The target is a berberine/berberine-like domain-containing protein from Rhizoctonia solani.

Target sequence: MLFPNPKNRAIASRLIPKSLFGAGNASDLVDAALETITRSSGAASFYFATPFLYDVKKTQQGESSVTPAWRDAVWHALVDVEWPWDGSVSEAKATYEKASHAMDPLRKLTPGGGAYQNEADVYEPDFTQSFWGSNYAKLLQAKNKYDPDGLLDCWHCVGWKGKKMPIASCYL

Starting minibinder: MLTYAEARAAMLAVVAFIKANIDDPGLRIFRHVERHPSDLPDDDPYRYTVTVTITYDPDRARR

Structure prediction before any mutation:
């Protein structure tokens, strides 16, 4: 039995640090969040969970694979923009670009910050910093050690070969 | 549904609440904001819904 998904969604996300909740920043944060909603064409969702802190136990003292920005984050901002299930490639690209640009006000407030890879903007600027931060170099070394021929490649993954990979045409 | 100014005020209130409680590890807040087209194109063409869910986990407060 078929259960079709009636809509496709383009997503962008941003981790918002505790420091932006200080006395001088609340109006800037709210104005940036409202501008993100405005740029998304009206169907944007912001999901917040506080506190976002967790304890790293001694047996887990190795670096996490995700950006360290998760340790300081108290908000997970997410915007999604819908496009029709039967939409063209150009409609899909325009919608992904809209979602990506909608997040730019919050990116501006969070320089060097992070984003959640599982709800990632297809066109995430500086994606290695956003998804892995300072952990990227070590992850790339491990990737190259265990996959020296680059057989495991995907869009914006560790060691991604870039827009000329055969499957990238879906996003270009 | 809210006007833009009312939604902005609601969002500022949520930020103030988070700030006042930001060091309480038992507190969790979920906020969802939607912008909706309006039928009145000569006025503010949008209205807003702000939904706030607040839960408290006392077991986390002891961490």
């Amino acid at each position: 039995m078929l259960f079709p998904n009636p809509k496709n969604r383009a997503i962008a996300s941003r981790l918002i640090p505790k420091s932006l909740f200080g006395a001088g920043n609340a109006s800037d944060l709210v104005d940036a969040a409202l501008e993100t909603i405005t740029r998304s064409s009206g169907a944007a969702s912001f999901y917040f969970a506080t506190p976002f802190l967790y304890d790293v136990k001694k047996t887990q003292q190795g670096e996490s694979s995700v950006t360290p920005a998760w340790r300081d984050a108290v908000w997970h901002a997410l915007v999604d923009v819908e496009w029709p299930w039967d939409g063209s490639v150009s409609e899909a690209k325009a919608t992904y670009e809209k979602a990506s640009h909608a997040m730019d006000p919050l990116r501006k407030l969070t320089p060097g910050g992070g984003a959640y890879q599982n709800e990632a903007d297809v066109y995430e600027p500086d994606f290695t910093q956003s998804f892995w931060g300072s952990n990227y170099a070590k992850l790339l070394q491990a990737k190259n050690k265990y996959d020296p021929d680059g057989l495991l490649d995907c869009w914006h993954c560790v060691g991604w070969k870039g827009k000329k990979m055969p499957i990238a045409s879906c996003y270009l | 549904m809210l006007t833009y100014a009312e939604a902005r005020a609601a969002m500022l209130a949520v930020v103030a609440f988070i700030k006042a409680n930001i060091d309480d590890p038992g507190l969790r807040i979920f906020r969802h904001v939607e912008r909706h087209p309006s039928d009145l194109p000569d006025d503010d063409p949008y209205r807003y819904t702000v939904t706030v869910t607040i839960t408290y986990d006392p077991d986390r407060a002891r961490r």

All structures and mutation effects here come from comparing computer predictions of the interface, not from measurements.

## Step 1: K19Y and R28Q

For binding to the target, the K19Y/R28Q variant is predicted to gain over the starting design. In the binder's first helix, K19 lies against target F21 and G22. Tyrosine keeps both contacts and reaches target K18 too, perhaps because its ring offers a broader surface. On the binder's strand, position 28 only trades a faint touch of target T50 for one of F48.

Elsewhere, binder I22 picks up target F48, while binder R35 loses a hydrogen bond to the backbone of target T38. Neither mutation can take sole credit, and both enter the template, the best design so far.

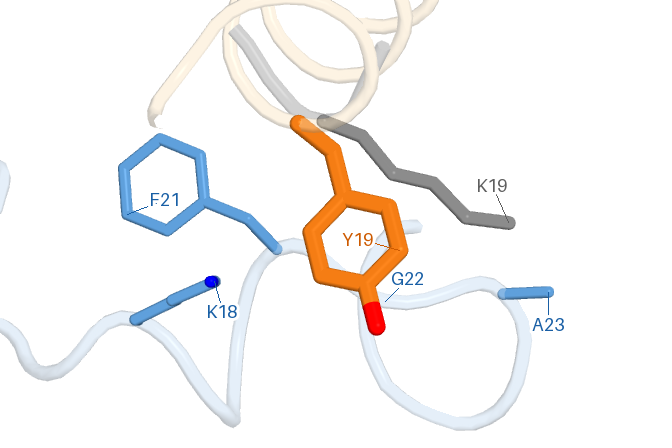
K19Y beside target K18, F21, G22 and A23, with the old side chain in gray, the new one in orange and target residues in blue. Only one of the repeated predictions is pictured each time, with dashes for its possible hydrogen bonds; a bond that most other predictions lack is treated as absent in the text.

## Step 2: I18L and H32R

Set against the template, the I18L/H32R variant is a weaker binder in the prediction. Leucine at helix position 18 meets the same aromatic cluster as isoleucine: target F21, F48 and W75. On the strand, H32 hydrogen-bonds to target S45, but the arginine finds no lasting partner, and the binder shifts on the target. The lost bond or leucine's different branching could be responsible. The template stays.

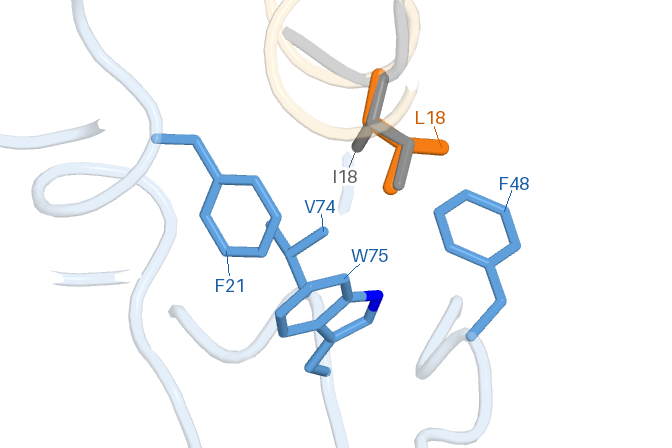
I18L among target F21, F48, V74 and W75.

## Step 3: I18L, F30M and R35T

The binder bearing I18L, F30M and R35T is expected to engage the target far less tightly than the template does. No reliable complex emerges, so only the old contacts can be read. I18 sits in the aromatic cluster, F30 grazes target Y47 and F48, and R35 rests on target I37, S41 and G42. Two losses now share I18L, which casts suspicion on it without isolating it. All three mutations are dropped.

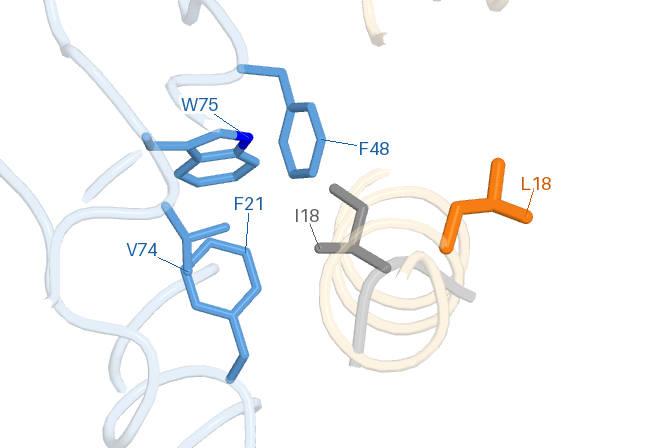
I18L, with the variant laid onto the template's pose, near target F21, F48, V74 and W75.

## Step 4: Y4F, R31M and H32R

Given Y4F, R31M and H32R, the binder is predicted to bind the target much better. The clearest change is on the strand, where R31 only skims target F46 and Y47. Methionine settles against target F48 and W75 and forms a backbone-to-backbone hydrogen bond with F48. A flexible, uncharged chain plausibly suits these rings better than arginine does.

R32 keeps histidine's hydrogen bond to target S45 and adds contact with Y47, so H32R is not harmful in every setting. F4, in the first helix, covers target L34 as tyrosine did. Although binder Y19 loses target K18 and binder I22 loses target F48, the three mutations together make the new template.

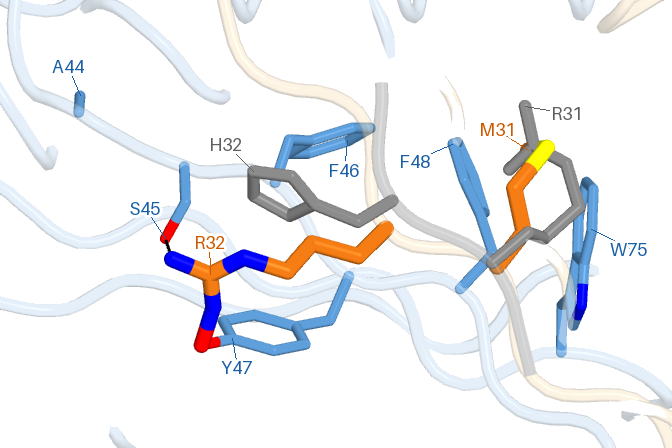
H32R and R31M alongside target residues A44 to F48 and W75.

## Step 5: F30W and R60N

Versus the template, the F30W/R60N variant is probably an equally good binder. Tryptophan leans on target Y47 just as phenylalanine does, so the larger ring finds nothing new. In the binder's second helix, R60 has only a marginal contact with target D55, and asparagine lets it go at no apparent cost. The template is unchanged.

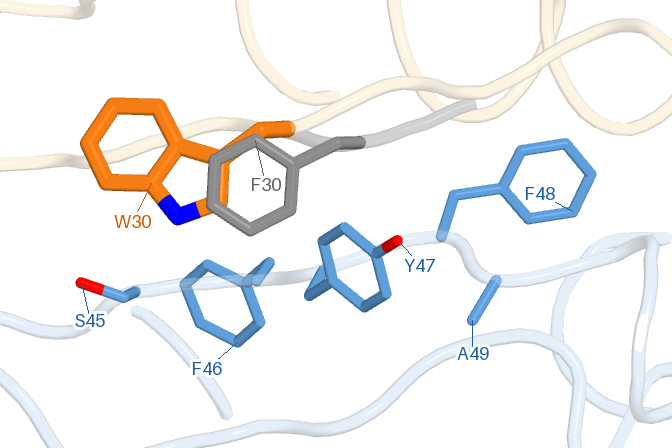
F30W next to target residues S45 to A49.

## Step 6: Q28W and R63Y

For Q28W with R63Y, the computed result is parity with the template. Q28 just brushes target T50, and tryptophan holds no contact at all. At the binder's C-terminus, tyrosine replaces a light touch of target K58 with packing against K57. These positions seem too peripheral for the added rings to matter, and neither is kept.

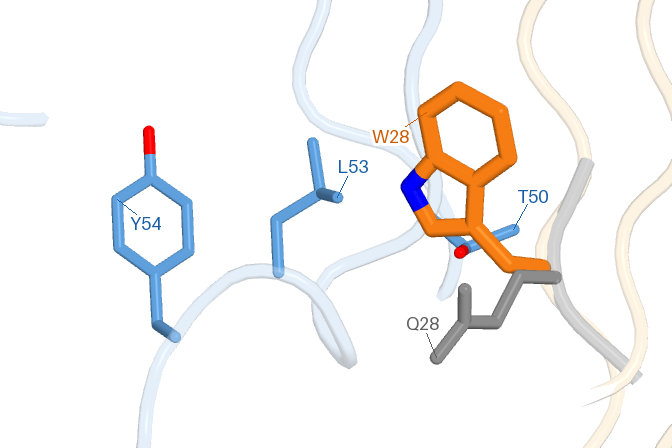
Q28W near target T50, L53 and Y54.

## Step 7: R32L, R35V and R60K

The R32L/R35V/R60K variant is modelled as equivalent to the template. Leucine still touches target S45 but gives up the hydrogen bond and the Y47 contact. In this template, R35 hydrogen-bonds to the backbone of target T38. Valine's side chain cannot, and instead nestles among target I37, T38, S41 and G42. K60 has no regular partner.

Meanwhile, binder Y46 reaches target T38, and binder Y48 meets target L34 and hydrogen-bonds to T38. The gains may simply offset the losses, and the template stands.

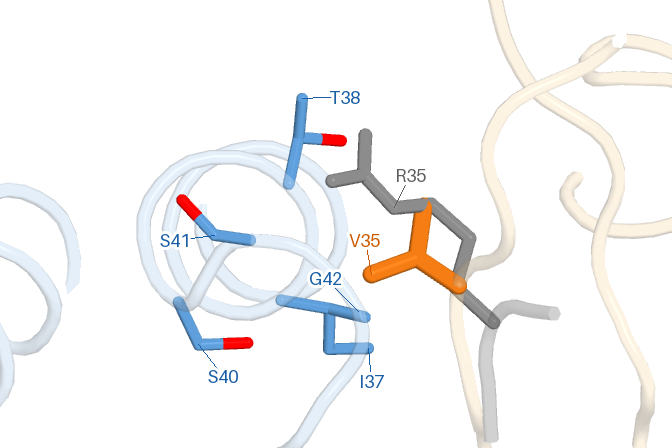
R35V with target I37, T38, S40, S41 and G42.

## Step 8: I29M and R32A

The binder carrying I29M and R32A is predicted to hold the target as tightly as the template does. On the strand, the backbone of I29 hydrogen-bonds to target T50, whereas M29 pairs with the backbone of target F48 and lies against that residue. Alanine strips position 32 down to faint contacts with target A44 and S45. Arginine has now been removed twice without a net loss, suggesting that its bond to S45 is replaceable. Neither mutation is adopted.

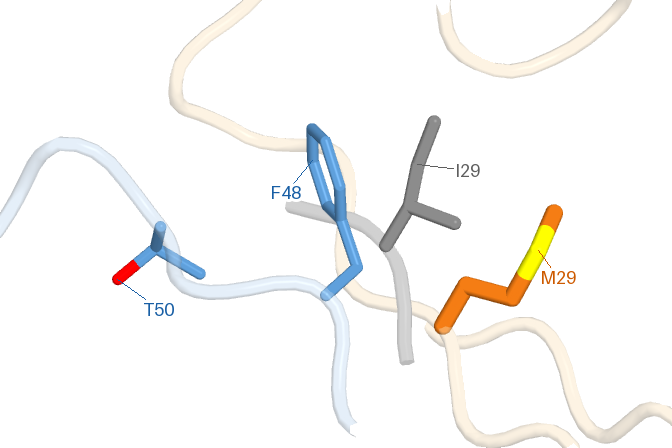
I29M beside target F48 and T50.

## Step 9: I22L and H36R

With I22L and H36R, the binder will likely bind no differently. In the loop after the first helix, leucine touches target K18 and V74 just as isoleucine does, so either hydrophobic shape seems to serve. At the far end of the strand, H36 hardly reaches target G42, and arginine makes no consistent contact. The template remains.

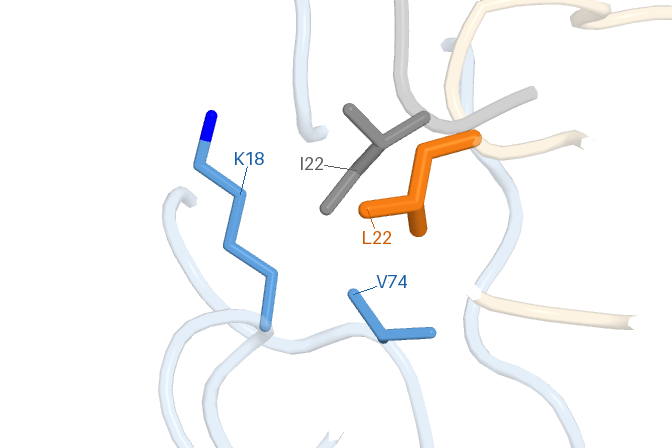
I22L near target K18 and V74.

## Step 10: M11R, R32K and R60A

Versus the template, the M11R/R32K/R60A variant is predicted to be by far the weaker binder. The model cannot place it on the target with confidence. Positions 32 and 60 have already tolerated other substitutions, which points toward M11R without proving it. M11 extends from the first helix onto target V30 and L34, and arginine would bring a charge into that hydrophobic patch. The variant is discarded.

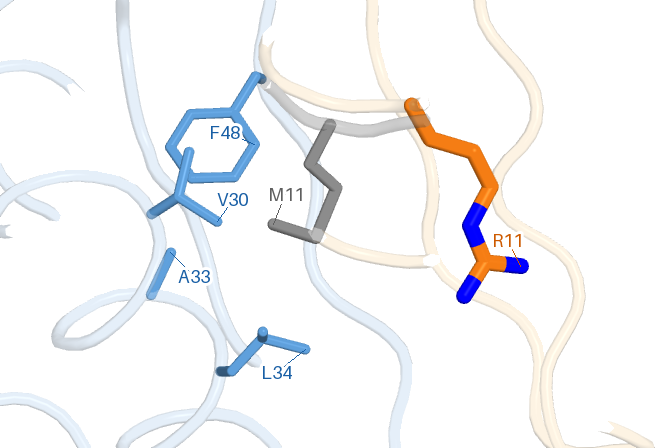
M11R, with the variant overlaid on the template's pose, by target V30, A33, L34 and F48.

## Step 11: Y19F and H36A

Predicted binding for Y19F with H36A comes out level with the template. Phenylalanine preserves the contacts with target F21 and G22, implying that tyrosine's hydroxyl adds little. Alanine at 36 skims target G42 much as histidine does. With so little changed at the interface, the template carries on.

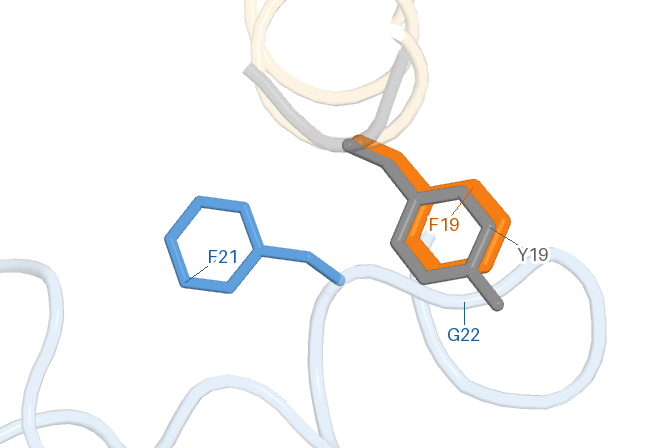
Y19F against target F21 and G22.

## Step 12: Q28R and F30Y

Set against the template, the Q28R/F30Y variant is expected to be an equivalent binder. Restoring arginine at 28 swaps a glancing contact with target T50 for one with F48. Y30 keeps target Y47 and adds both packing and a hydrogen bond with target S45. The contacts don't explain why that brings no gain, and neither mutation is retained.

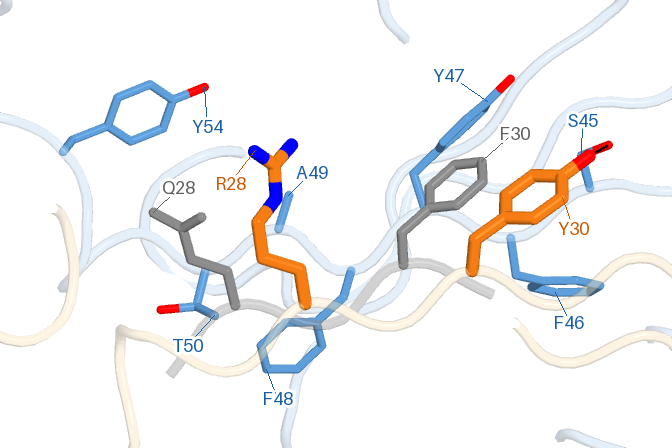
F30Y and Q28R along target residues S45 to T50 and Y54.

## Step 13: Y19F and M31L

In the model, the binder bearing Y19F and M31L engages the target as tightly as the template does. F19 again covers target F21 and G22. L31 keeps target W75, while its backbone hydrogen bond and its other packing contact move from target F48 to F46. Either nonaromatic hydrophobic side chain appears to fit here, and the template keeps its methionine and tyrosine.

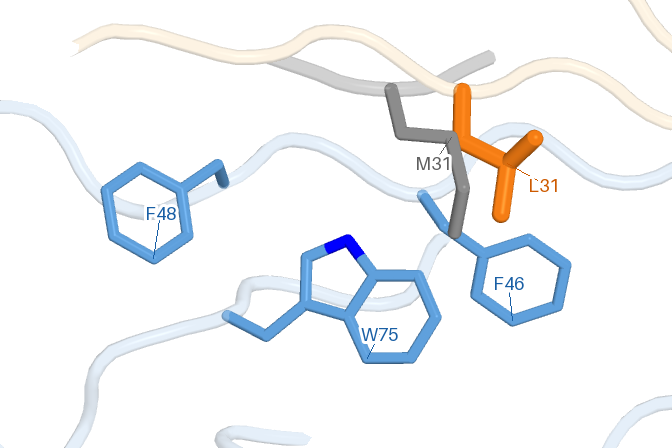
M31L among target F46, F48 and W75.

## Step 14: R8N and M31F

If the binder is given R8N and M31F, it will likely bind the target far worse. The prediction yields no trustworthy arrangement, and both mutations disturb established contacts. From the first helix, R8 forms a salt bridge with target D31 and lies over L34, something short, neutral asparagine could not reproduce. A rigid ring at 31 may also crowd target F48 and W75, in a site that accepts methionine and leucine. Either could explain the loss, and both are dropped.

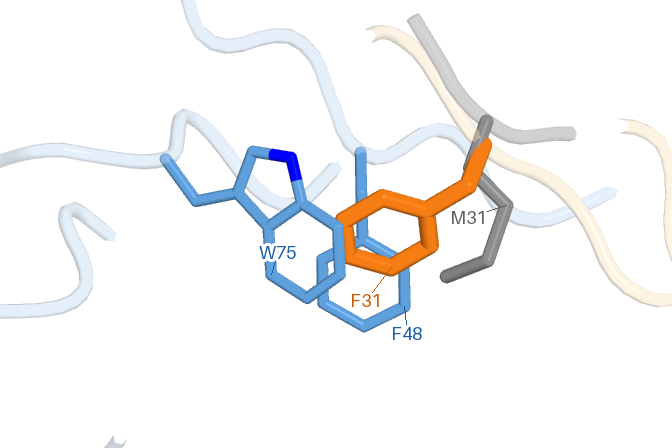
M31F, with the variant superimposed on the template's pose, beside target F48 and W75.

## Step 15: Q28R and D59E

The Q28R/D59E variant is probably just as good a binder as the template. R28 once more only grazes target F48, and position 59, in the second helix, has no stable target contact as either acid. This second neutral return to arginine hints that K19Y mattered more than R28Q in step 1. The template is left as it is.

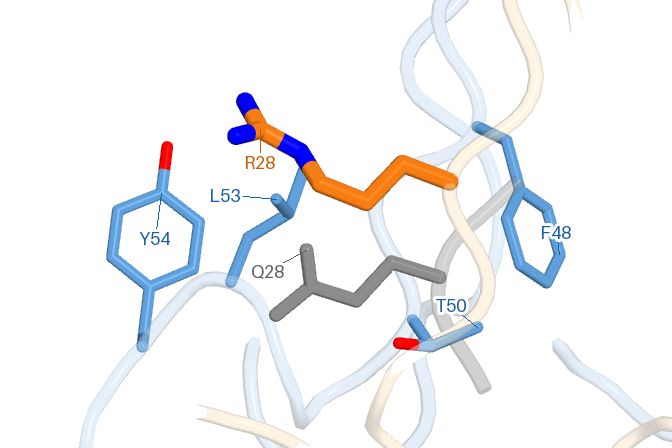
Q28R near target F48, T50, L53 and Y54.

## Step 16: Y19R and F30D

For Y19R with F30D, the computed result is a gain in binding over the template. R19 retains target F21 and G22, extends to A23, and hydrogen-bonds to the backbone of F21. D30 still meets target Y47 and adds a hydrogen bond to the backbone of F48. Binder Q28 now rests against target F48, and the backbone of binder I29 bonds to target W75.

Both sites exchange a ring for a polar group that engages the target's backbone. That may explain the gain, though their separate shares are unknown. Both mutations are kept.

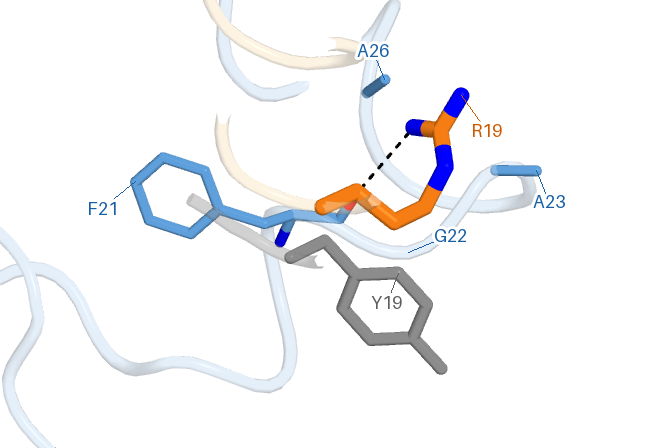
Y19R with target F21, G22, A23 and A26.

## What the target wants

The step 16 variant is the best overall, with a confidently modelled interface and much stronger predicted binding than the start. It differs from the start by Y4F, K19R, R28Q, F30D, R31M and H32R.

Final minibinder: MLTFAEARAAMLAVVAFIRANIDDPGLQIDMRVERHPSDLPDDDPYRYTVTVTITYDPDRARR

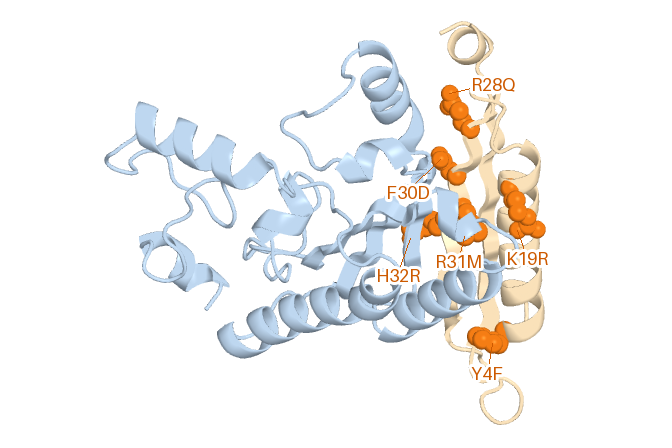
The final complex, with the target in pale blue, the binder in pale orange and side chains that differ from the start as orange spheres.

The predictions favor a binder helix with a hydrophobic face. F4, M11 and L12 cover the patch formed by target A26, V30 and L34, while V14, V15 and I18 meet the aromatic pair of target F21 and W75. Polar anchors flank this face: binder R8 pairs with target D31, binder D23 with target K18, and binder R19 with the backbone of target F21.

They also favor a strand whose backbone pairs with the target's, joining binder positions 31, 33 and 35 to target F46, A44 and G42. Position 31 does best with methionine or leucine against target W75. Position 30 accepts aromatic rings, but the best design has aspartate there, bonded to the target's backbone. Binder positions 28, 32, 36, 59, 60 and 63 look more forgiving.

The changes to be most wary of are a charge at binder position 11, losing the salt bridge at 8, an aromatic ring at 31 and leucine at 18. Each appears only in predicted losses, though always alongside other mutations.